# Mutating a minibinder against an ABM domain-containing protein

The starting design is a 91-residue minibinder that rests its first two helices, and the loop between them, against an ABM domain-containing protein from the fungal order Eurotiales. The target sequence may represent a single domain of that protein.

Target sequence: MYGVTEIAFAPLRKDICLTDPNSDAYKTLTEKALKLIKGWKGCQRIYWGVEIENPDRLRLFVDWDSMEVHNEANKDPAYLPAVIPIGSVCSGPHTVYHARFQPHPPVVLVEAPVTEVMTTYYPADYSADDQKKYHNSTTKFLEACRSLDGGCLSCTSGWVDEVQEIEGEKLKAYVALLGWKSVDHHLAFRETASFKKLIEGMDQPRDWEKMEAVHVKVTEYNG

Starting binder: SKEAIIEMFEAFVEALREPEKNVGLLEIYKEKVQELLRVHLKELEPEERRELIESMIETLRGTEEEVKDHPEVKEIVEDVIETLEELLREV

Predicted starting complex, target first:
Amino acid sequence: MYGVTEIAFAPLRKDICLTDPNSDAYKTLTEKALKLIKGWKGCQRIYWGVEIENPDRLRLFVDWDSMEVHNEANKDPAYLPAVIPIGSVCSGPHTVYHARFQPHPPVVLVEAPVTEVMTTYYPADYSADDQKKYHNSTTKFLEACRSLDGGCLSCTSGWVDEVQEIEGEKLKAYVALLGWKSVDHHLAFRETASFKKLIEGMDQPRDWEKMEAVHVKVTEYNG
Amino acid sequence: SKEAIIEMFEAFVEALREPEKNVGLLEIYKEKVQELLRVHLKELEPEERRELIESMIETLRGTEEEVKDHPEVKEIVEDVIETLEELLREV
Repeated sequence: MYGVTEIAFAPLRKDICLTDPNSDAYKTLTEKALKLIKGWKGCQRIYWGVEIENPDRLRLFVDWDSMEVHNEANKDPAYLPAVIPIGSVCSGPHTVYHARFQPHPPVVLVEAPVTEVMTTYYPADYSADDQKKYHNSTTKFLEACRSLDGGCLSCTSGWVDEVQEIEGEKLKAYVALLGWKSVDHHLAFRETASFKKLIEGMDQPRDWEKMEAVHVKVTEYNG
Repeated sequence: SKEAIIEMFEAFVEALREPEKNVGLLEIYKEKVQELLRVHLKELEPEERRELIESMIETLRGTEEEVKDHPEVKEIVEDVIETLEELLREV
């Protein structure tokens, strides 16, 4: 049985440098929060860092054995002391949801120096067959991107378990992670004839209702 | 366990001591803290439960100086105290 990936993000306080190992914020996050989470029963891996486009935004990825394991942690009063120190480096509320990446774990986060996080949103009543068809089509596209010269280094993708509510509309979210040498390499690849031909050859029109994309620079917490 | 309840409560109180920094966090987690207190304090024997609840109320009231200029956080403190007082009456 493979697990699920918790994806969490929040705005950071303005006066901190989360990536400086000597900062109070770095020490608070790693020594008080991530240490406890990593030691929690059923926590597999933790990846953390910031968005490149928005370096004042925390990005946290946590691999759990299952949704049930993470839900049980949230019911245990011993777990809240890990969450509170994360909030102390943030200036606002967290967004949290869980993706079922295939393949799992999302090794792209450690295999590439930069990871593109592309989130797309569809009607919440997208059938199981439509979800499977979309995942299969996306997997073929991502594999083609990986195989092309200058393409992505690694990739994974999957559906988000939680129905999202955005501006009063209920939406089903899908996340793709693509590894790049840099943001500039990604942008250059999108300008190639090979990529343009690949995107034109996709079997179905894009029908997402909303799309969000950012790049993150994360590292694995090892204790 | 009793130790886990105490550790959770102490982490919440520590956040209260820096109200400007933590108001957003405290608003999100107030209801979670209240829920966990309601569920897990009832697992203690009545005398032990009473003593712990009274100690928690005293600790929260002791944050008055830190929170007096932050109405949103002051309300959070008052809400958690009210929850604890309800639990104390049920002992």

All structures here are computed, so every effect on binding is a prediction rather than a measurement.

On the binder's first helix, Ala4, Met8 and Ala11 lie along target Pro77, Ala78, Leu80 and Pro81. In its loop, Lys21 meets target Arg13, and Leu25 touches target Ile84 and Gly87. Its second helix contributes Ile28, Tyr29 and Leu36, along with Lys32 and His40, which hydrogen-bond to the target's backbone. Each variant is made from the best design so far, the incumbent, and compared with it.

## Lys32Tyr

How would Lys32Tyr change the binder's engagement with the target? It is predicted to weaken engagement, so lysine stays. Binder Lys32 lies against target Asn74 and hydrogen-bonds to its backbone, whereas the tyrosine variant cannot be placed reliably on the target. A rigid ring may be a poor substitute for a flexible chain tipped with an amine.

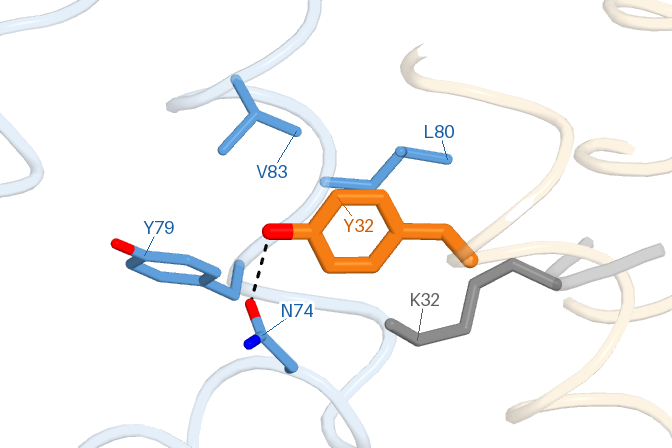
Lys32Tyr, with the old side chain in gray, the new one in orange, and target Asn74, Tyr79, Leu80 and Val83 in blue. These views use one predicted model apiece and draw its polar contacts as dashes; the text goes by what most predictions agree on, which may be fewer bonds.

## Ala11Lys

Is binding preserved, improved, or reduced following Ala11Lys? Predicted binding is reduced, and the mutation is dropped. Binder Ala11 rests against target Pro81, and with lysine no dependable bound arrangement emerges. A spot that suits a methyl group probably has trouble accommodating a long, charged side chain.

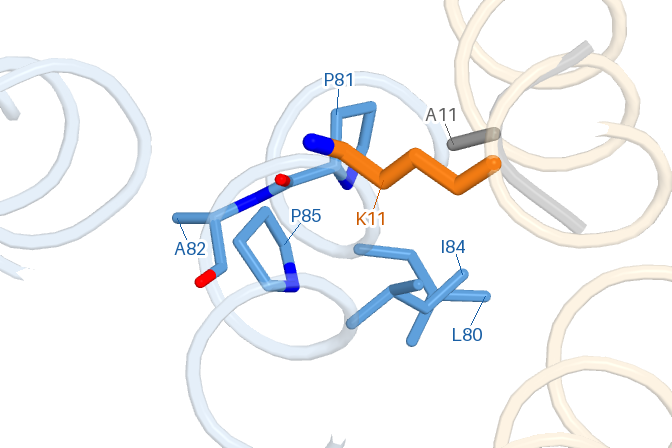
The Ala11Lys variant laid onto the earlier design's pose, near target Leu80, Pro81 and Ile84.

## Leu25Ile

Would you expect Leu25Ile to help this binder engage the target? Yes, it is predicted to help greatly, and the variant becomes the incumbent. In the binder's loop, leucine touches target Ile84 and Gly87, while isoleucine keeps only Gly87. Branching closer to the backbone might suit this loop's shape, but the contacts do not explain the gain.

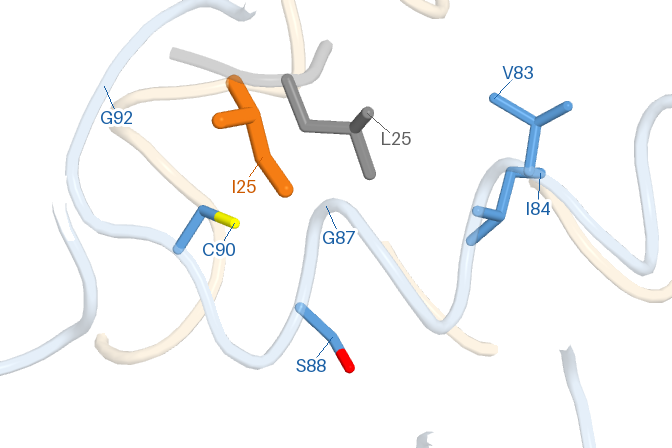
Leu25Ile beside target Val83, Ile84, Gly87, Ser88, Cys90 and Gly92.

## Val23Pro

Does Val23Pro strengthen how the binder holds onto the target? Yes, modeled binding is much stronger, and proline is carried forward. Neither residue makes lasting contact with the target, but the surrounding loop engages differently. Binder Asn22 gains a hydrogen bond to the backbone of target Ser91, and binder Ile25 now reaches target Cys90 and Gly92.

Meanwhile, binder Lys21 stops leaning on target Arg13, and binder Tyr29 loses a hydrogen bond to the backbone of target Val83. Proline restricts backbone motion, so it may act indirectly by favoring a loop shape that fits.

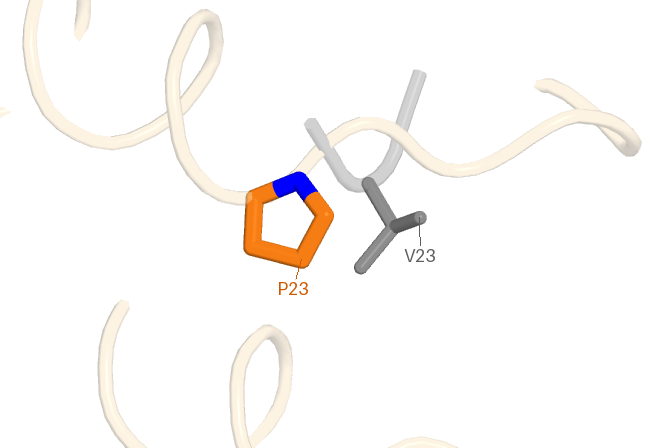
Val23Pro, with no target residue near enough to be drawn.

## Ala4Gly

How would Ala4Gly change engagement? It leaves predicted engagement about the same, and the incumbent stands. Removing the methyl group from this first-helix position leaves it only grazing target Pro77 and Ala78, where alanine sits snugly. Elsewhere, binder Glu14 gains a salt bridge to the target's Lys32, and binder Tyr29 regains its hydrogen bond to target Val83, which may offset the loss.

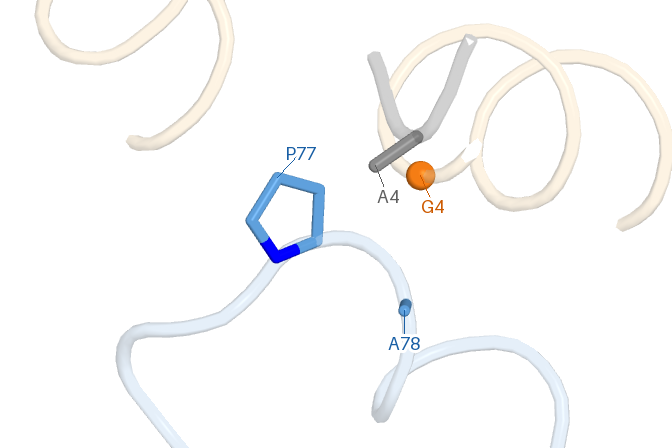
Ala4Gly next to target Pro77 and Ala78.

## His40Tyr

Is binding preserved, improved, or reduced following His40Tyr? Reduced, according to the prediction, so histidine remains. From the binder's second helix, either ring hydrogen-bonds to the backbone of target Lys75 and lies against target Pro77. The contacts therefore leave the decline unexplained, though the longer tyrosine may fit less comfortably.

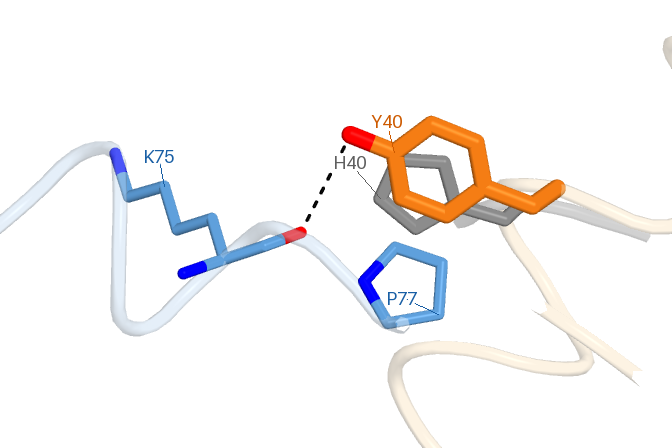
His40Tyr beside target Lys75 and Pro77.

## Lys32Leu

Would you expect Lys32Leu to help? No, it is predicted to hinder engagement severely and is discarded. In this incumbent, binder Lys32 rests on target Leu80, and leucine does the same, so that contact cannot account for the difference. Leucine, like tyrosine earlier, removes a charged amine on a flexible chain, suggesting that this position needs more than hydrophobic contact.

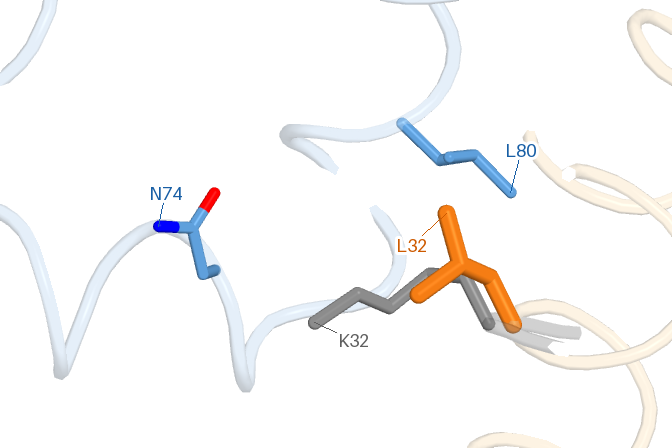
Lys32Leu near target Asn74 and Leu80.

## Asn22Phe and Ile25Leu

Do Asn22Phe and Ile25Leu together strengthen the binder's hold? Yes, they strengthen predicted binding, and this variant becomes the incumbent. Binder position 22 trades its hydrogen bond to the backbone of target Ser91 for an aromatic ring lying across target Ile84, Gly87 and Ser88. Binder position 25, leucine once again, keeps target Gly87 and Gly92 and exchanges Cys90 for Pro93.

Binder Pro23 also comes against target Ser91, while binder Tyr29 loses hydrogen bonds to the backbone of target Ile84 and Gly87. A flat ring plausibly suits the helix surface that glycine leaves open, but neither mutation can be credited alone.

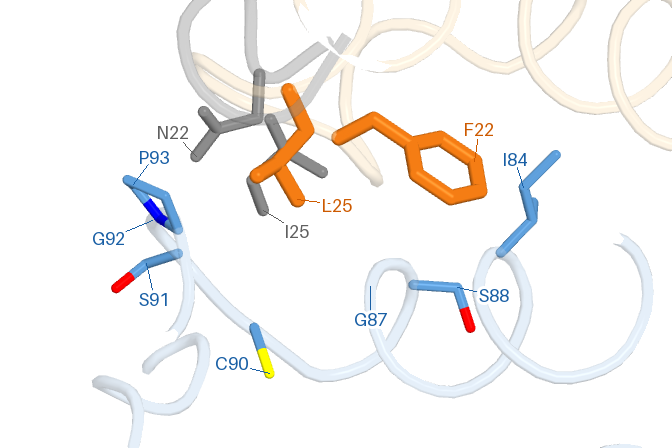
Asn22Phe and Ile25Leu with target Ile84, Gly87, Ser88 and Cys90 through Pro93.

## Met8Gln

How would Met8Gln change the binder's engagement? It sharply weakens predicted engagement, so methionine is kept. Binder Met8 nestles against target Pro77 and Leu80, while the glutamine variant has no trustworthy placement. Glutamine is similar in length, which points to its polar amide as a poor match for this nonpolar patch.

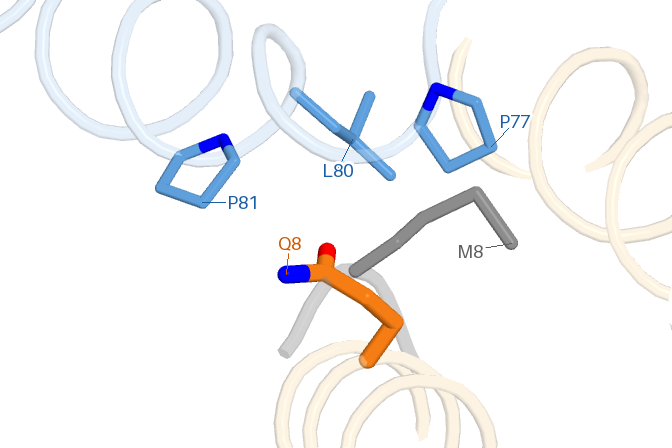
Met8Gln facing target Pro77, Leu80 and Pro81.

## Met8Phe

Is binding preserved, improved, or reduced following Met8Phe? Computed binding is greatly reduced, and the incumbent stays. Phenylalanine touches target Pro77 and Leu80 as methionine does, but binder Ala11 loses contact with target Pro81. The stiff ring may prop the first helix away from the target, so hydrophobicity alone seems insufficient.

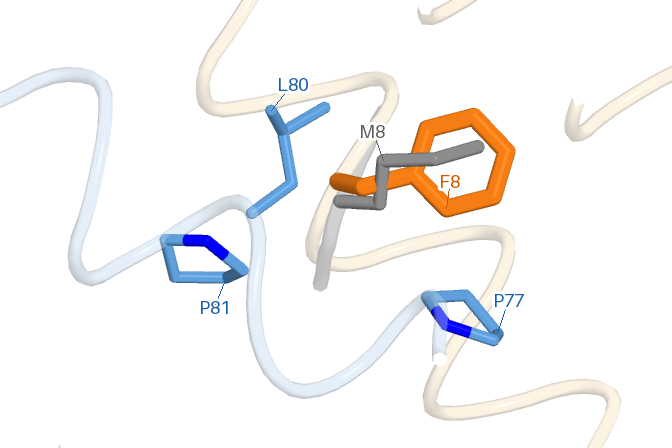
Met8Phe beside target Pro77, Leu80 and Pro81.

## Lys21Glu

Would you expect Lys21Glu to help this binder engage the target? No, predicted engagement seems unaffected, and the mutation is not kept. Binder Lys21 now only brushes target Arg13, Gly87, Ser88 and Cys90, whereas glutamate forms a salt bridge with Arg13. Charge pairs between loops compete with water and cost flexibility, which may cancel the attraction here.

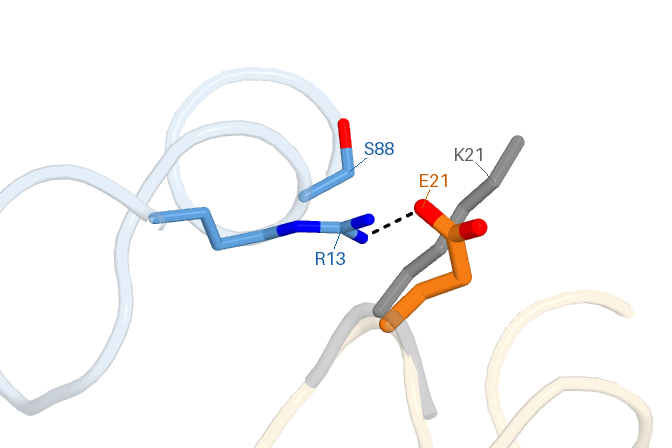
Lys21Glu near target Arg13 and Ser88.

## Phe22His

Does Phe22His strengthen the binder's hold? No, modeled binding stays roughly where it is, and phenylalanine is retained. Histidine keeps the binder loop's contact with target Ser88 but gives up phenylalanine's contacts with Ile84 and Gly87. A smaller, more polar ring apparently serves about as well.

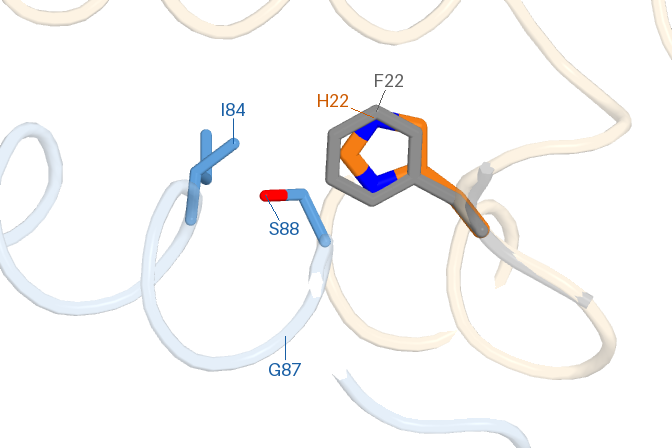
Phe22His alongside target Ile84, Gly87 and Ser88.

## Glu10Asp

How would Glu10Asp change engagement? It leaves computed engagement essentially unchanged, so the incumbent remains. Neither side chain at this position on the binder's first helix touches the target consistently. Shortening it while keeping its negative charge presumably alters little at the interface.

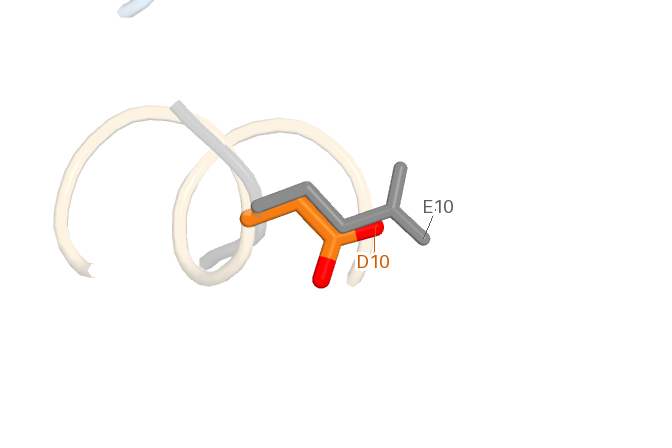
Glu10Asp, with no target residue close enough to show.

## Met8Tyr

Is binding preserved, improved, or reduced following Met8Tyr? It is predicted to fall steeply, and methionine again stays. Where binder Met8 fits against target Pro77 and Leu80, tyrosine leaves the binder's placement uncertain. It combines phenylalanine's bulk with a polar tip, features that both appear unwelcome here.

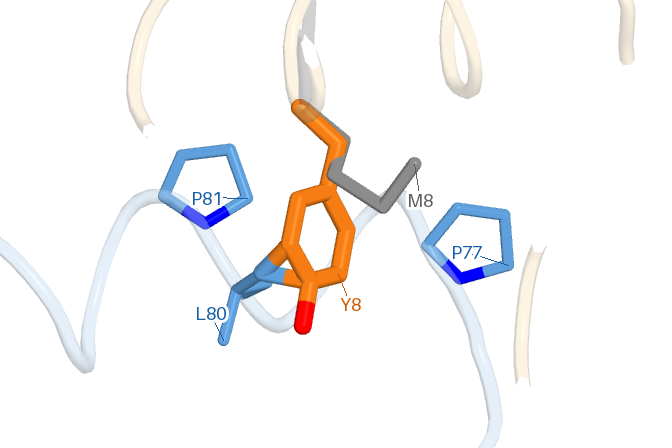
Met8Tyr near target Pro77, Leu80 and Pro81.

## Phe22Ala and His40Arg

Would you expect Phe22Ala with His40Arg to help? No, the pair is predicted to hinder engagement badly, and neither is kept. In the binder's loop, alanine loses the ring's contacts with target Ile84, Gly87 and Ser88. Binder Arg40 preserves histidine's hydrogen bond to the backbone of target Lys75 and its contact with Pro77, but binder Ala4 parts from that proline. Losing the ring is a plausible cause, although arginine could also be responsible.

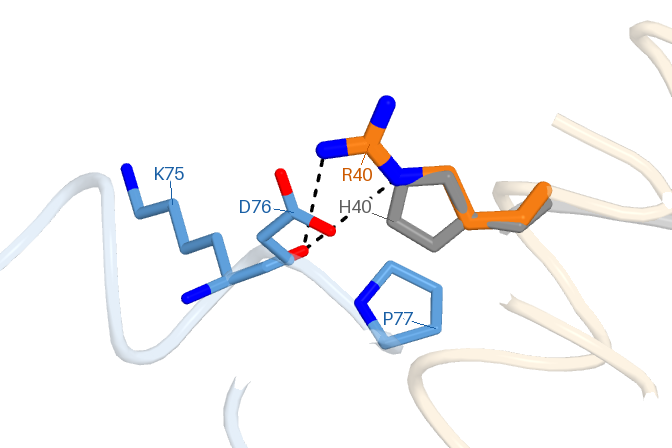
His40Arg beside target Lys75, Asp76 and Pro77.

## Lys21Phe

Does Lys21Phe strengthen how the binder holds on? No, predicted binding stays about level, and the incumbent is unchanged. Unlike the loosely engaged lysine, binder Phe21 settles onto target Ile84, Gly87 and Ser88. Binder Phe22 leaves those residues for target Ser91 and Gly92, and binder Tyr29 gains contact with target Val83. One ring seems to take over the other's job, with little net benefit.

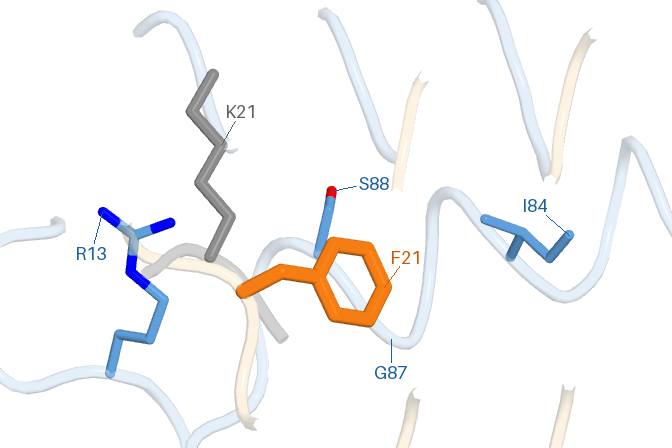
Lys21Phe near target Arg13, Ile84, Gly87 and Ser88.

## The design with Asn22Phe and Val23Pro

Which design comes out best overall? It is the incumbent established by Asn22Phe and Ile25Leu, which is predicted to bind far better than the start and has a confidently modeled interface. Because position 25 returns to leucine, its only net mutations are Asn22Phe and Val23Pro.

Final binder: SKEAIIEMFEAFVEALREPEKFPGLLEIYKEKVQELLRVHLKELEPEERRELIESMIETLRGTEEEVKDHPEVKEIVEDVIETLEELLREV

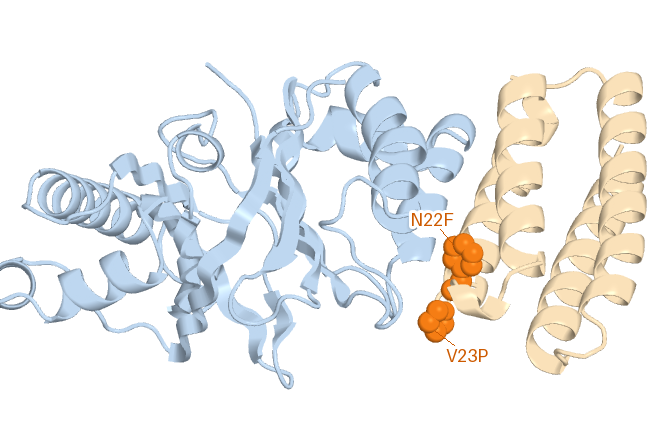
The final complex, with the target in pale blue, the binder in pale orange, and the side chains changed by Asn22Phe and Val23Pro as orange spheres.

## What does this target want from a binder?

The predictions favor a close nonpolar fit around target Pro77, Leu80 and Pro81. Binder position 8 does best with flexible, hydrophobic methionine, and position 11 with small alanine. Position 4 accepts alanine or glycine.

On the binder's second helix, they favor Lys32 and His40, which hydrogen-bond to the backbone of target Asn74 and Lys75 in the final design. Binder Ile28, Tyr29 and Leu36 add contact with target Pro93, Ile84 and Lys75, respectively, though no variant tests them.

In the binder's loop, they favor proline at 23 and a ring, phenylalanine or histidine, at 22. Position 25 holds a branched hydrophobic side chain against target Gly87. Isoleucine fares much better in the starting loop, and the return to leucine is never tested alone.

The predictions argue against glutamine or aromatic rings at binder position 8, lysine at 11, tyrosine or leucine at 32, tyrosine at 40, and alanine at 22 combined with arginine at 40. An added salt bridge or ring at position 21 is tolerated but brings no clear gain in predicted binding.